# Antibody Fv against an immunoglobulin-like domain-containing protein from the Pseudomonas chlororaphis group

Target (unprefixed residues): TVSLTATPSVAEGGTVVYTASVTAPVTGSPVVVTLSNGQTITIPVGESSGSVNFTAPNDALAGGSSLSTTITKADGGNYEKLEVSDKPAETSVTDTPDTTTLSLSA

Starting Fv (heavy H: and light L: chains, each numbered sequentially): VH: EVQLQQSGPELVKPGASVKISCKASGYTFENYQMNWVKQSHGKSLEWIGDIFPYTGVTSYNQKFKARATLTVDKSSSTAYMELRSLTSEDSAVYYCVKMLLENGYFTGMDVWGTGTTVTVSS VL: DIVMTQSPASLAVSLGQRATISCRASKSVSLAGKNFLHWYQQKPGQPPKLLIYLASKLHSGVPVRFSGSGSGTDFTLNIHPVEEEDVATYYCQHNKRDTATFGSGTKLEIK

Predicted structure:
Amino acid sequence: TVSLTATPSVAEGGTVVYTASVTAPVTGSPVVVTLSNGQTITIPVGESSGSVNFTAPNDALAGGSSLSTTITKADGGNYEKLEVSDKPAETSVTDTPDTTTLSLSA
Amino acid sequence: EVQLQQSGPELVKPGASVKISCKASGYTFENYQMNWVKQSHGKSLEWIGDIFPYTGVTSYNQKFKARATLTVDKSSSTAYMELRSLTSEDSAVYYCVKMLLENGYFTGMDVWGTGTTVTVSS
Amino acid sequence: DIVMTQSPASLAVSLGQRATISCRASKSVSLAGKNFLHWYQQKPGQPPKLLIYLASKLHSGVPVRFSGSGSGTDFTLNIHPVEEEDVATYYCQHNKRDTATFGSGTKLEIK
């Protein structure tokens, strides 16, 4: 089963890191994980995880101050059937009125 | 304004292939998933597949997967659908369709192309 | 594979009354707290037009007399009050994960 996690909290315009993981190292071919936002994560052969960076939108999320992302599919690897978790990766996006100070504390 | 302009009608013989174009304007082409939908004469709609131009990632309806190929040319903001090994059952109108993106999800099919009529006849 | 079943196949409604169209999915179209179910209107000779997305959200420019409700597997499109311009075929559609399926359509007529 492929699972997805995300940076738990960022300011608007901040970087969210999405990490896809499998329970055992990939064999055969790389696993390509497609996310609900269209982004992809590659887990190379011999690895158990991979990541992609995503910039949190500055115009805020409709209906609240959080970002939810799921796996839409996963392909590759030496599997007969590659299952994906339904659990969304959640990121809290904090509003910064008048000022967006991304990476200030980084 | 967002527009999807499709290539003109096609009359083809059984066993041939067709490649339909869809030129997008009025939005950032690579940031939105593009779908292709078949409609048999005034009847049900069938989803063929989609492509996300930014990554090139495709997904296909299993019914069409062996015969359909979706591609994009980002420099010209144009999506293409090739359908091979045509039969009379492929006679239909084919639409390209842009999706809405909301909160990290592609959701509704908000802009539909002009449609391309394909007629397969002997 | 999620099969979308619409009912009725056609209905006739008097001007000013309420039209109710049902869509049932063979499996839940919910994921991450969202219902990936959308409604379209198609008039003869035209491409479909998006009305409602994510079960209940009204698309820009669509009159408020259209509304959607439901969750999981059972969904409803309501049109109230019905007007002459609403004569069309209505489709539901899901796009949960990497697939999409349309319902068979419901033809609305004025009686």

All structures and binding outcomes here are model predictions, not measurements.

## H:Tyr54Phe and H:Tyr105Trp

H:Tyr54 grazes Gln39, while H:Tyr105 in CDR-H3 rests against Ser36, Ser68 and Thr70 and hydrogen-bonds to Ser68. With both substitutions, the binder's predicted hold loosens greatly, and the starting design remains the baseline. The model cannot place the variant reliably, so contacts offer no explanation.

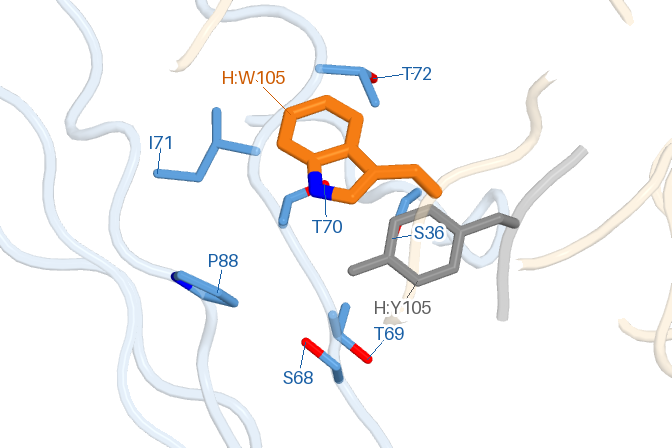
H:Tyr105Trp near Ser36, Ser68 and Thr70, with the old side chain gray, the new one orange and target residues blue. Only one of the repeated predictions is pictured each time, with dashes for its possible hydrogen bonds; the text follows the consensus of the predictions, so the two can differ.

## H:Asn103Val and L:Arg97Gly

H:Asn103 brushes Leu61, Ala62, Leu67 and Ser68. L:Arg97 in CDR-L3 forms a salt bridge with Asp86, hydrogen-bonds to the Ile71 backbone and contacts Thr72. With this pair, the binder is expected to bind less tightly, and the baseline stays. No dependable pose emerges, though losing the arginine's charge is a plausible cost.

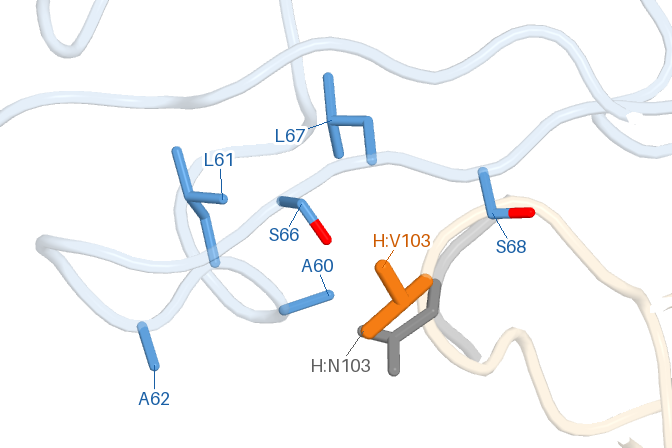
H:Asn103Val near Leu61, Ala62, Leu67 and Ser68.

## H:Gly104Asp

H:Gly104 in CDR-H3 hydrogen-bonds to Ser36 and Asn37 through its backbone. The computed outcome is positive for binding, and this becomes the baseline. Aspartate keeps those bonds, lies against Asn37 and hydrogen-bonds to Tyr18 and Thr69. Reaching these hydroxyls, which glycine cannot do, probably outweighs the loss of the bond between H:Tyr105 and Ser68.

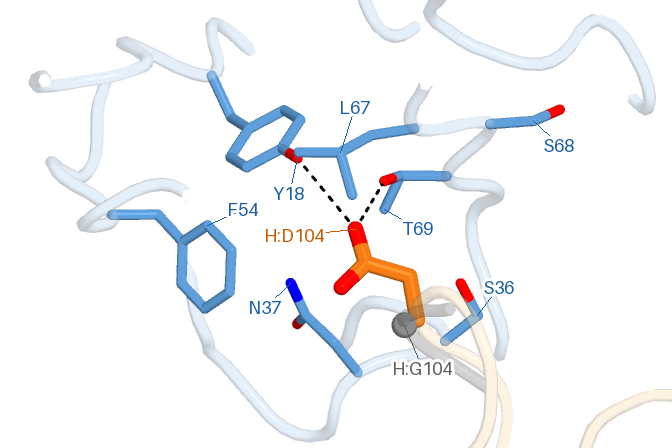
H:Gly104Asp among Tyr18, Ser36, Asn37 and Thr69.

## H:Gly56Asp

H:Gly56 in CDR-H2 has no lasting contact with the target. Per the model, aspartate probably leaves affinity about the same, and it is not kept. It finds no partner either.

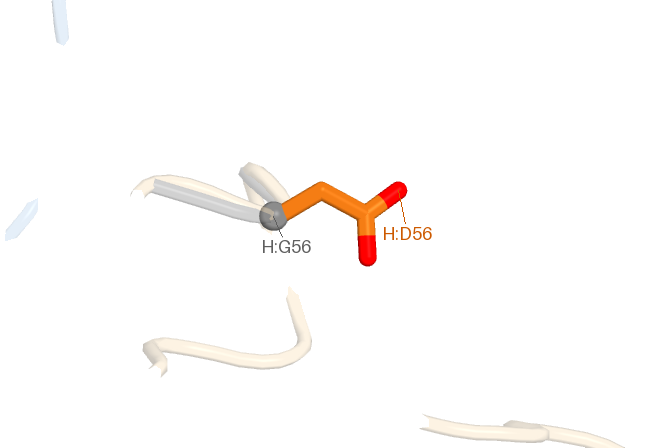
H:Gly56Asp, with no target residue close enough to draw.

## H:Asp104Gly and L:Arg97His

H:Asp104 bonds to Tyr18, Thr69, Ser36 and Asn37, and L:Arg97 to Asp86 and the Ile71 backbone. With both replaced, the modelled hold loosens sharply, so the baseline stands. The pose is uncertain. The reversion undoes the earlier gain, and the shorter, mostly neutral histidine is probably a poor stand-in for arginine.

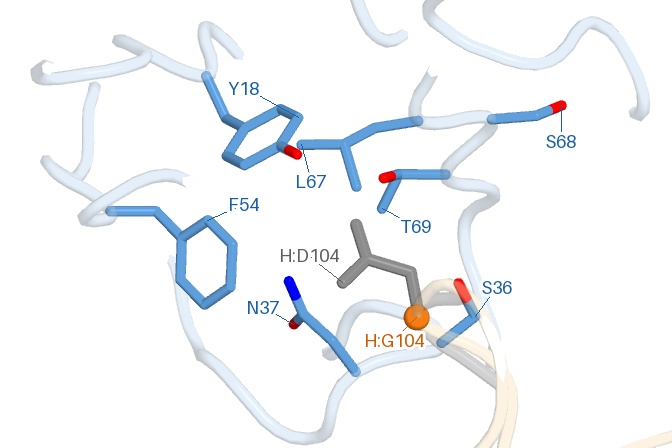
H:Asp104Gly laid onto the baseline pose, near Tyr18, Asn37 and Thr69.

## H:Asp104Asn and H:Thr107Val

H:Asp104 holds the same polar partners, while H:Thr107 makes no stable target contact. With these substitutions, the binder is expected to bind more tightly, and both carry forward. H:Asn104 retains the hydrogen bonds and adds packing against Phe54, H:Tyr105 regains its Ser68 bond, and H:Val107 stays off the target. A neutral amide may be easier to bury beside an aromatic ring than a carboxylate, but valine could also contribute by shaping the loop.

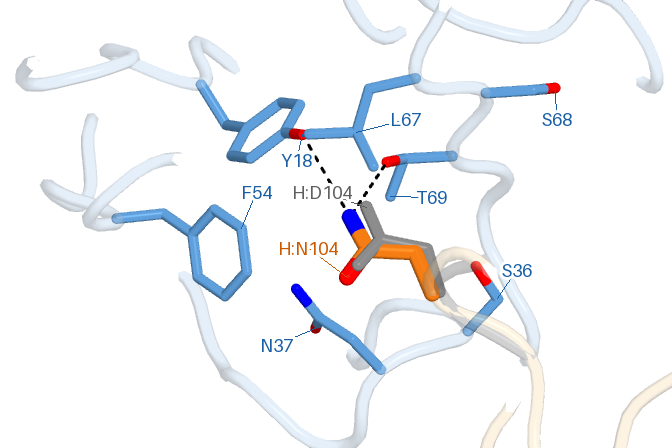
H:Asp104Asn among Tyr18, Asn37, Phe54 and Thr69.

## L:Leu31Tyr

L:Leu31 in CDR-L1 sits against Asp86. The computed outcome is negative for binding, and leucine stays. Tyrosine instead contacts Thr70 and hydrogen-bonds to the Ile71 backbone. The new bond apparently does not repay the lost fit at Asp86.

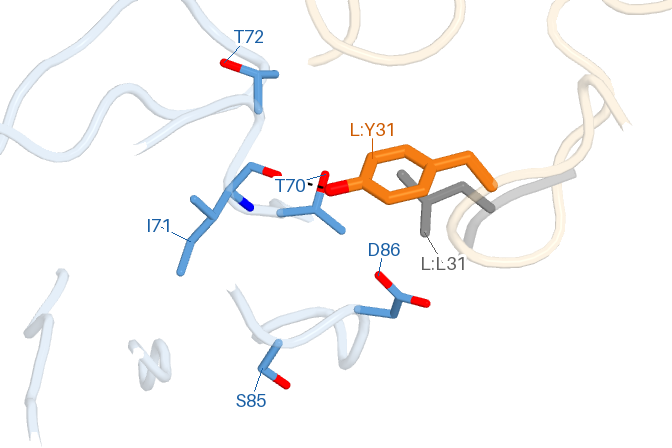
L:Leu31Tyr near Thr70, Ile71 and Asp86.

## H:Tyr105Trp

H:Tyr105 now lies against Ser36 and Ser68 through Thr70, bonding to both the side chain and backbone of Ser68. Per the model, tryptophan alone probably lowers affinity a great deal, and it is dropped. It keeps the backbone bond but loses the Ser68 side-chain bond and the Thr69 contact. The larger ring seems ill suited to this hydroxyl-rich patch, which could also explain the first step.

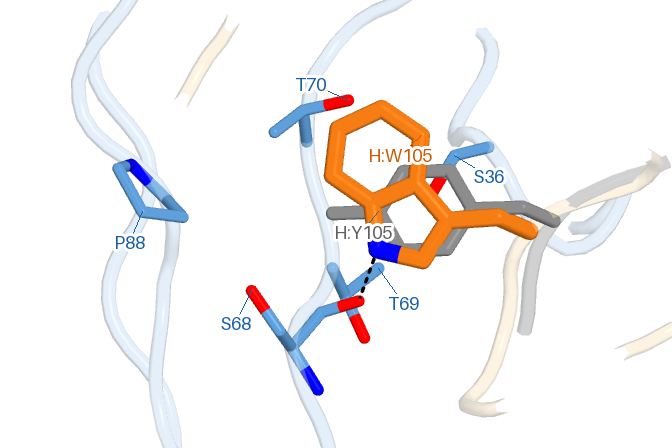
H:Tyr105Trp near Ser36, Ser68, Thr69 and Thr70.

## H:Tyr105Val and L:Arg97His

H:Tyr105 covers that same patch, and L:Arg97 engages Asp86 and Ile71. With this pair, the predicted hold loosens severely, leaving the baseline in place. Valine reaches only Ser36, while histidine trades the salt bridge for a hydrogen bond to Asp86 and releases Ile71. Neighboring CDR-H3 residues gain bonds to Ser36, Asn37 and Ser68, but H:Thr55 loses Gly38 and Thr40. Both replacements appear too short for their roles, though their costs cannot be separated.

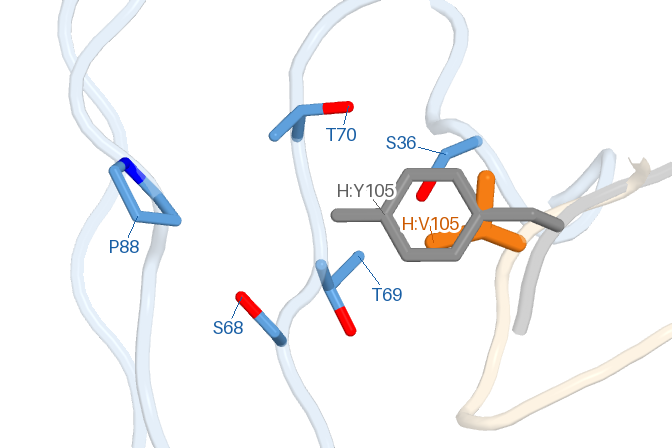
H:Tyr105Val near Ser36, Ser68, Thr69 and Thr70.

## H:Met99Arg and H:Tyr105His

H:Met99 has no persistent target contact, and H:Tyr105 still bonds to Ser68. With both substitutions, tighter binding is expected, and the pair enters the baseline. Histidine hydrogen-bonds to Ser36, Thr70 and the Ser68 backbone and rests against Thr69. Nearby, H:Asn103 gains contact with Leu67 and a bond to the Ser68 backbone. A compact ring that can donate and accept hydrogen bonds plausibly suits these hydroxyls. H:Arg99 stays off the target but may help indirectly.

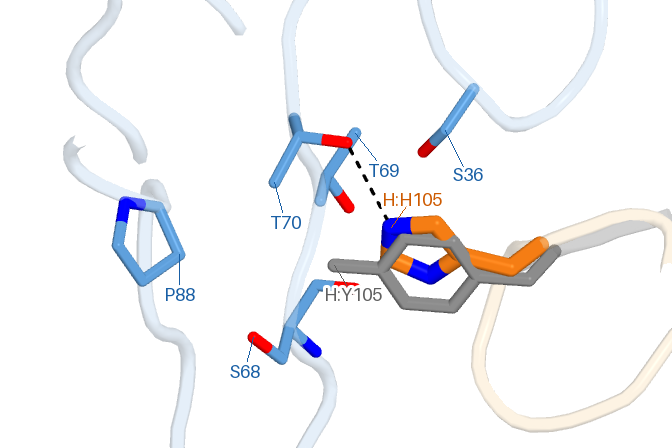
H:Tyr105His near Ser36, Ser68, Thr69 and Thr70.

## H:Tyr54Glu

H:Tyr54 in CDR-H2 only skims Gln39. The computed outcome is essentially flat for binding, so tyrosine stays. Glutamate does hydrogen-bond to Gln39, but a bond at the rim may be worth little when water can replace it.

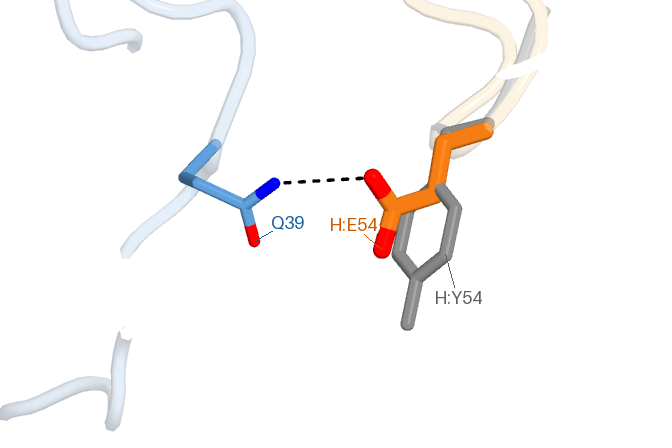
H:Tyr54Glu beside Gln39.

## H:Phe52Pro and H:Val57Ile

In CDR-H2, H:Phe52 lies against Gly38, and H:Val57 lightly touches Thr34, Thr40 and Lys73. Per the model, the pair probably lowers affinity, and neither is kept. Proline hardly reaches Gly38, isoleucine adds only a glancing contact with Val32, and H:Thr55 loses its bond to the Gly38 backbone. Removing a flat ring from the exposed backbone of a glycine is the likelier cause.

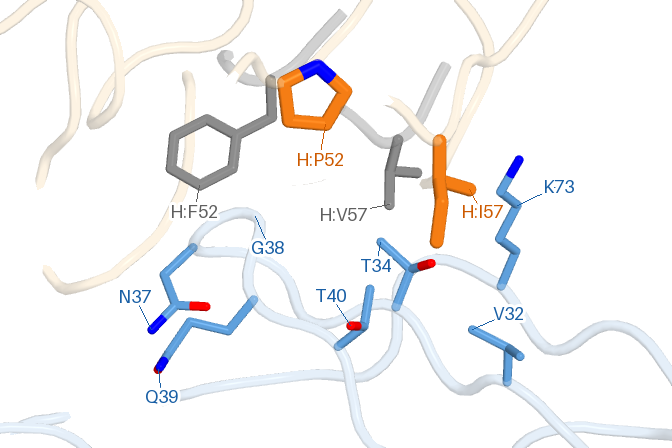
H:Phe52Pro and H:Val57Ile near Thr34, Gly38, Thr40 and Lys73.

## H:Phe106Trp and L:Ala32Ile

H:Phe106 rests on Asn37, and L:Ala32 on Pro88. With these substitutions, the modelled hold loosens, and the baseline is unchanged. Both contacts persist, and tryptophan adds a bond to the Ser36 backbone. However, L:Leu31 leaves Asp86 and L:Asp98 moves from Lys73 to Thr72, suggesting that extra bulk at one or both sites displaces the light chain.

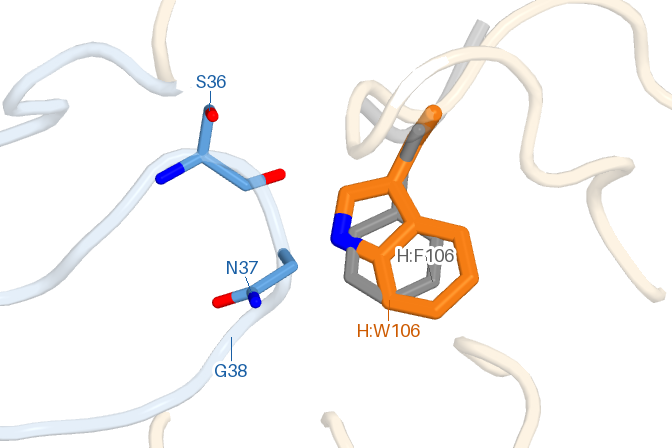
H:Phe106Trp near Ser36, Asn37 and Gly38.

## L:Arg97Ser

L:Arg97 links Asp86 and the Ile71 backbone. With serine, the binder is expected to bind less tightly, so arginine stays. Serine loses both interactions and merely grazes Thr72. This isolated substitution suggests that length and positive charge matter here, consistent with the glycine and histidine variants.

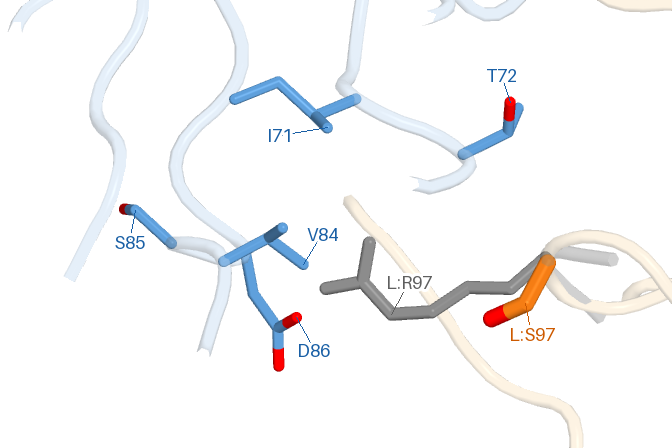
L:Arg97Ser near Ile71, Thr72 and Asp86.

## H:Tyr54His

H:Tyr54 makes marginal contact with Gln39. Computed binding is about level with the baseline, which stands. Histidine touches Gln39 just as lightly, so ring size seems unimportant here.

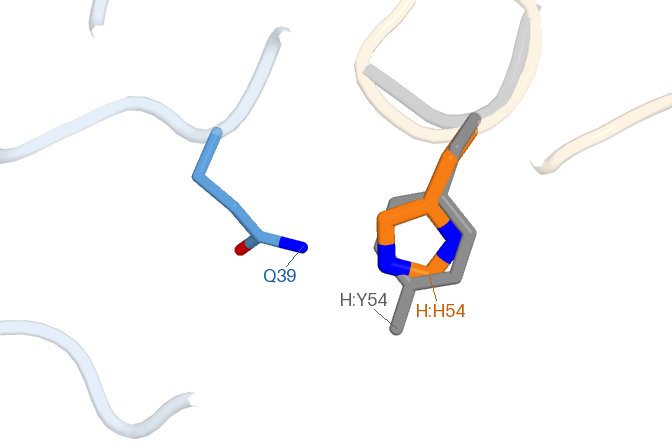
H:Tyr54His beside Gln39.

## H:Tyr54Asn

The starting point is again H:Tyr54 brushing Gln39. Per the model, asparagine probably does not alter affinity, and it is not adopted. The faint contact remains, suggesting that this position needs no ring at all.

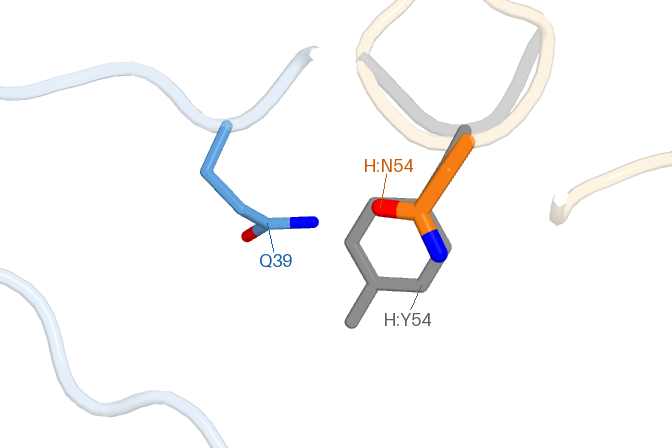
H:Tyr54Asn beside Gln39.

## H:His105Tyr and L:Asp98Ser

H:His105 bonds to Ser36, Thr70 and the Ser68 backbone, while L:Asp98 lies against Lys73. With both replaced, the predicted hold loosens, and the baseline stays. Tyrosine covers the patch but bonds only to Ser68. Serine contacts Thr72 and Lys73 but removes a negative charge beside the lysine. Either change could account for the decline.

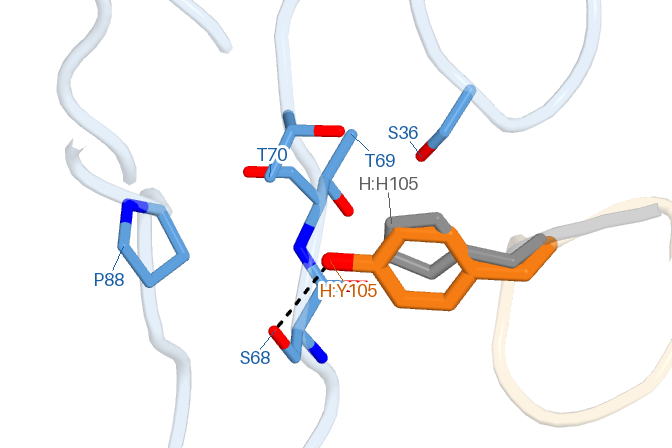
H:His105Tyr near Ser36, Ser68, Thr69 and Thr70.

## H:Ser59Arg and H:Asn104Ser

H:Ser59 hydrogen-bonds to Lys73. H:Asn104 bonds to Tyr18, Thr69, Ser36 and Asn37 and contacts Phe54. With this pair, the binder is expected to bind far less tightly, and both are discarded. H:Ser104 keeps the backbone bonds and Thr69 but misses Tyr18 and Phe54. H:Arg59 only grazes Thr72, and H:Thr58 also loses its Lys73 bond, while H:His105 leaves Thr69 and L:Leu31 leaves Thr70. Repulsion between arginine and Lys73 and the shorter reach of serine may both contribute.

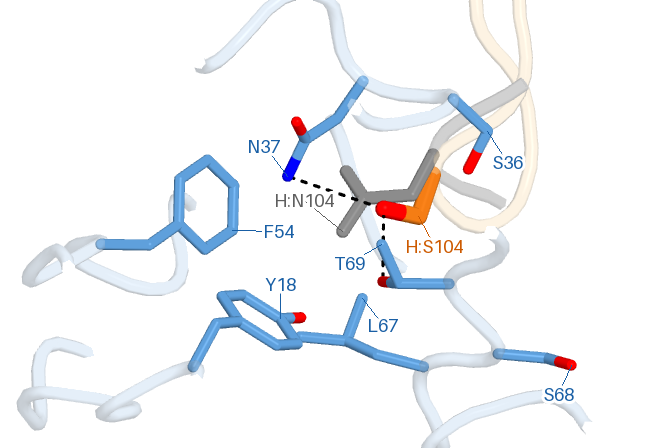
H:Asn104Ser among Tyr18, Asn37, Phe54 and Thr69.

## The best design

The best design carries H:Met99Arg, H:Gly104Asn, H:Tyr105His and H:Thr107Val, all in CDR-H3. It is predicted to bind far better than the starting Fv, with a confidently modelled interface.

Final sequence: VH: EVQLQQSGPELVKPGASVKISCKASGYTFENYQMNWVKQSHGKSLEWIGDIFPYTGVTSYNQKFKARATLTVDKSSSTAYMELRSLTSEDSAVYYCVKRLLENNHFVGMDVWGTGTTVTVSS VL: DIVMTQSPASLAVSLGQRATISCRASKSVSLAGKNFLHWYQQKPGQPPKLLIYLASKLHSGVPVRFSGSGSGTDFTLNIHPVEEEDVATYYCQHNKRDTATFGSGTKLEIK

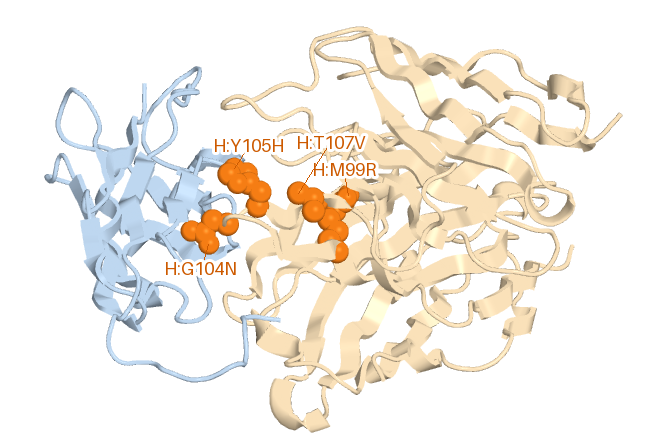
The final complex, with the target pale blue, the binder pale orange and side chains that differ from the start as orange spheres.

## What this target wants

The predictions favor compact, polar side chains at the center of CDR-H3. H:104 suits a residue that reaches Tyr18 and Thr69 while its backbone bonds to Ser36 and Asn37, with asparagine in the best design. H:105 suits a modest hydrogen-bonding ring such as histidine among Ser36 and Ser68 through Thr70. Both choices arrived alongside substitutions away from the interface, so their individual credit is uncertain. H:Asn103 at Leu67 and Ser68, and H:Phe106 on Asn37, flank this center.

On the light chain, the model favors the long, positive L:Arg97 between Asp86 and Ile71, leucine at L:31, and probably a small L:Ala32 against Pro88. In CDR-H2, it appears to prefer a flat ring at H:52 and the H:Thr55 bond at Gly38. Lys73 is met by the H:Thr58 backbone, the small, polar H:Ser59 and the acidic L:Asp98.

The predictions argue against tryptophan at H:105, tyrosine at L:31 and shortening L:Arg97. Paired substitutions also caution against valine at H:105, proline at H:52, positive charge near Lys73, and extra bulk at H:106 or L:32. The single substitutions tried at H:54 and H:56 make little computed difference, and an added hydrogen bond does not by itself mean tighter predicted binding.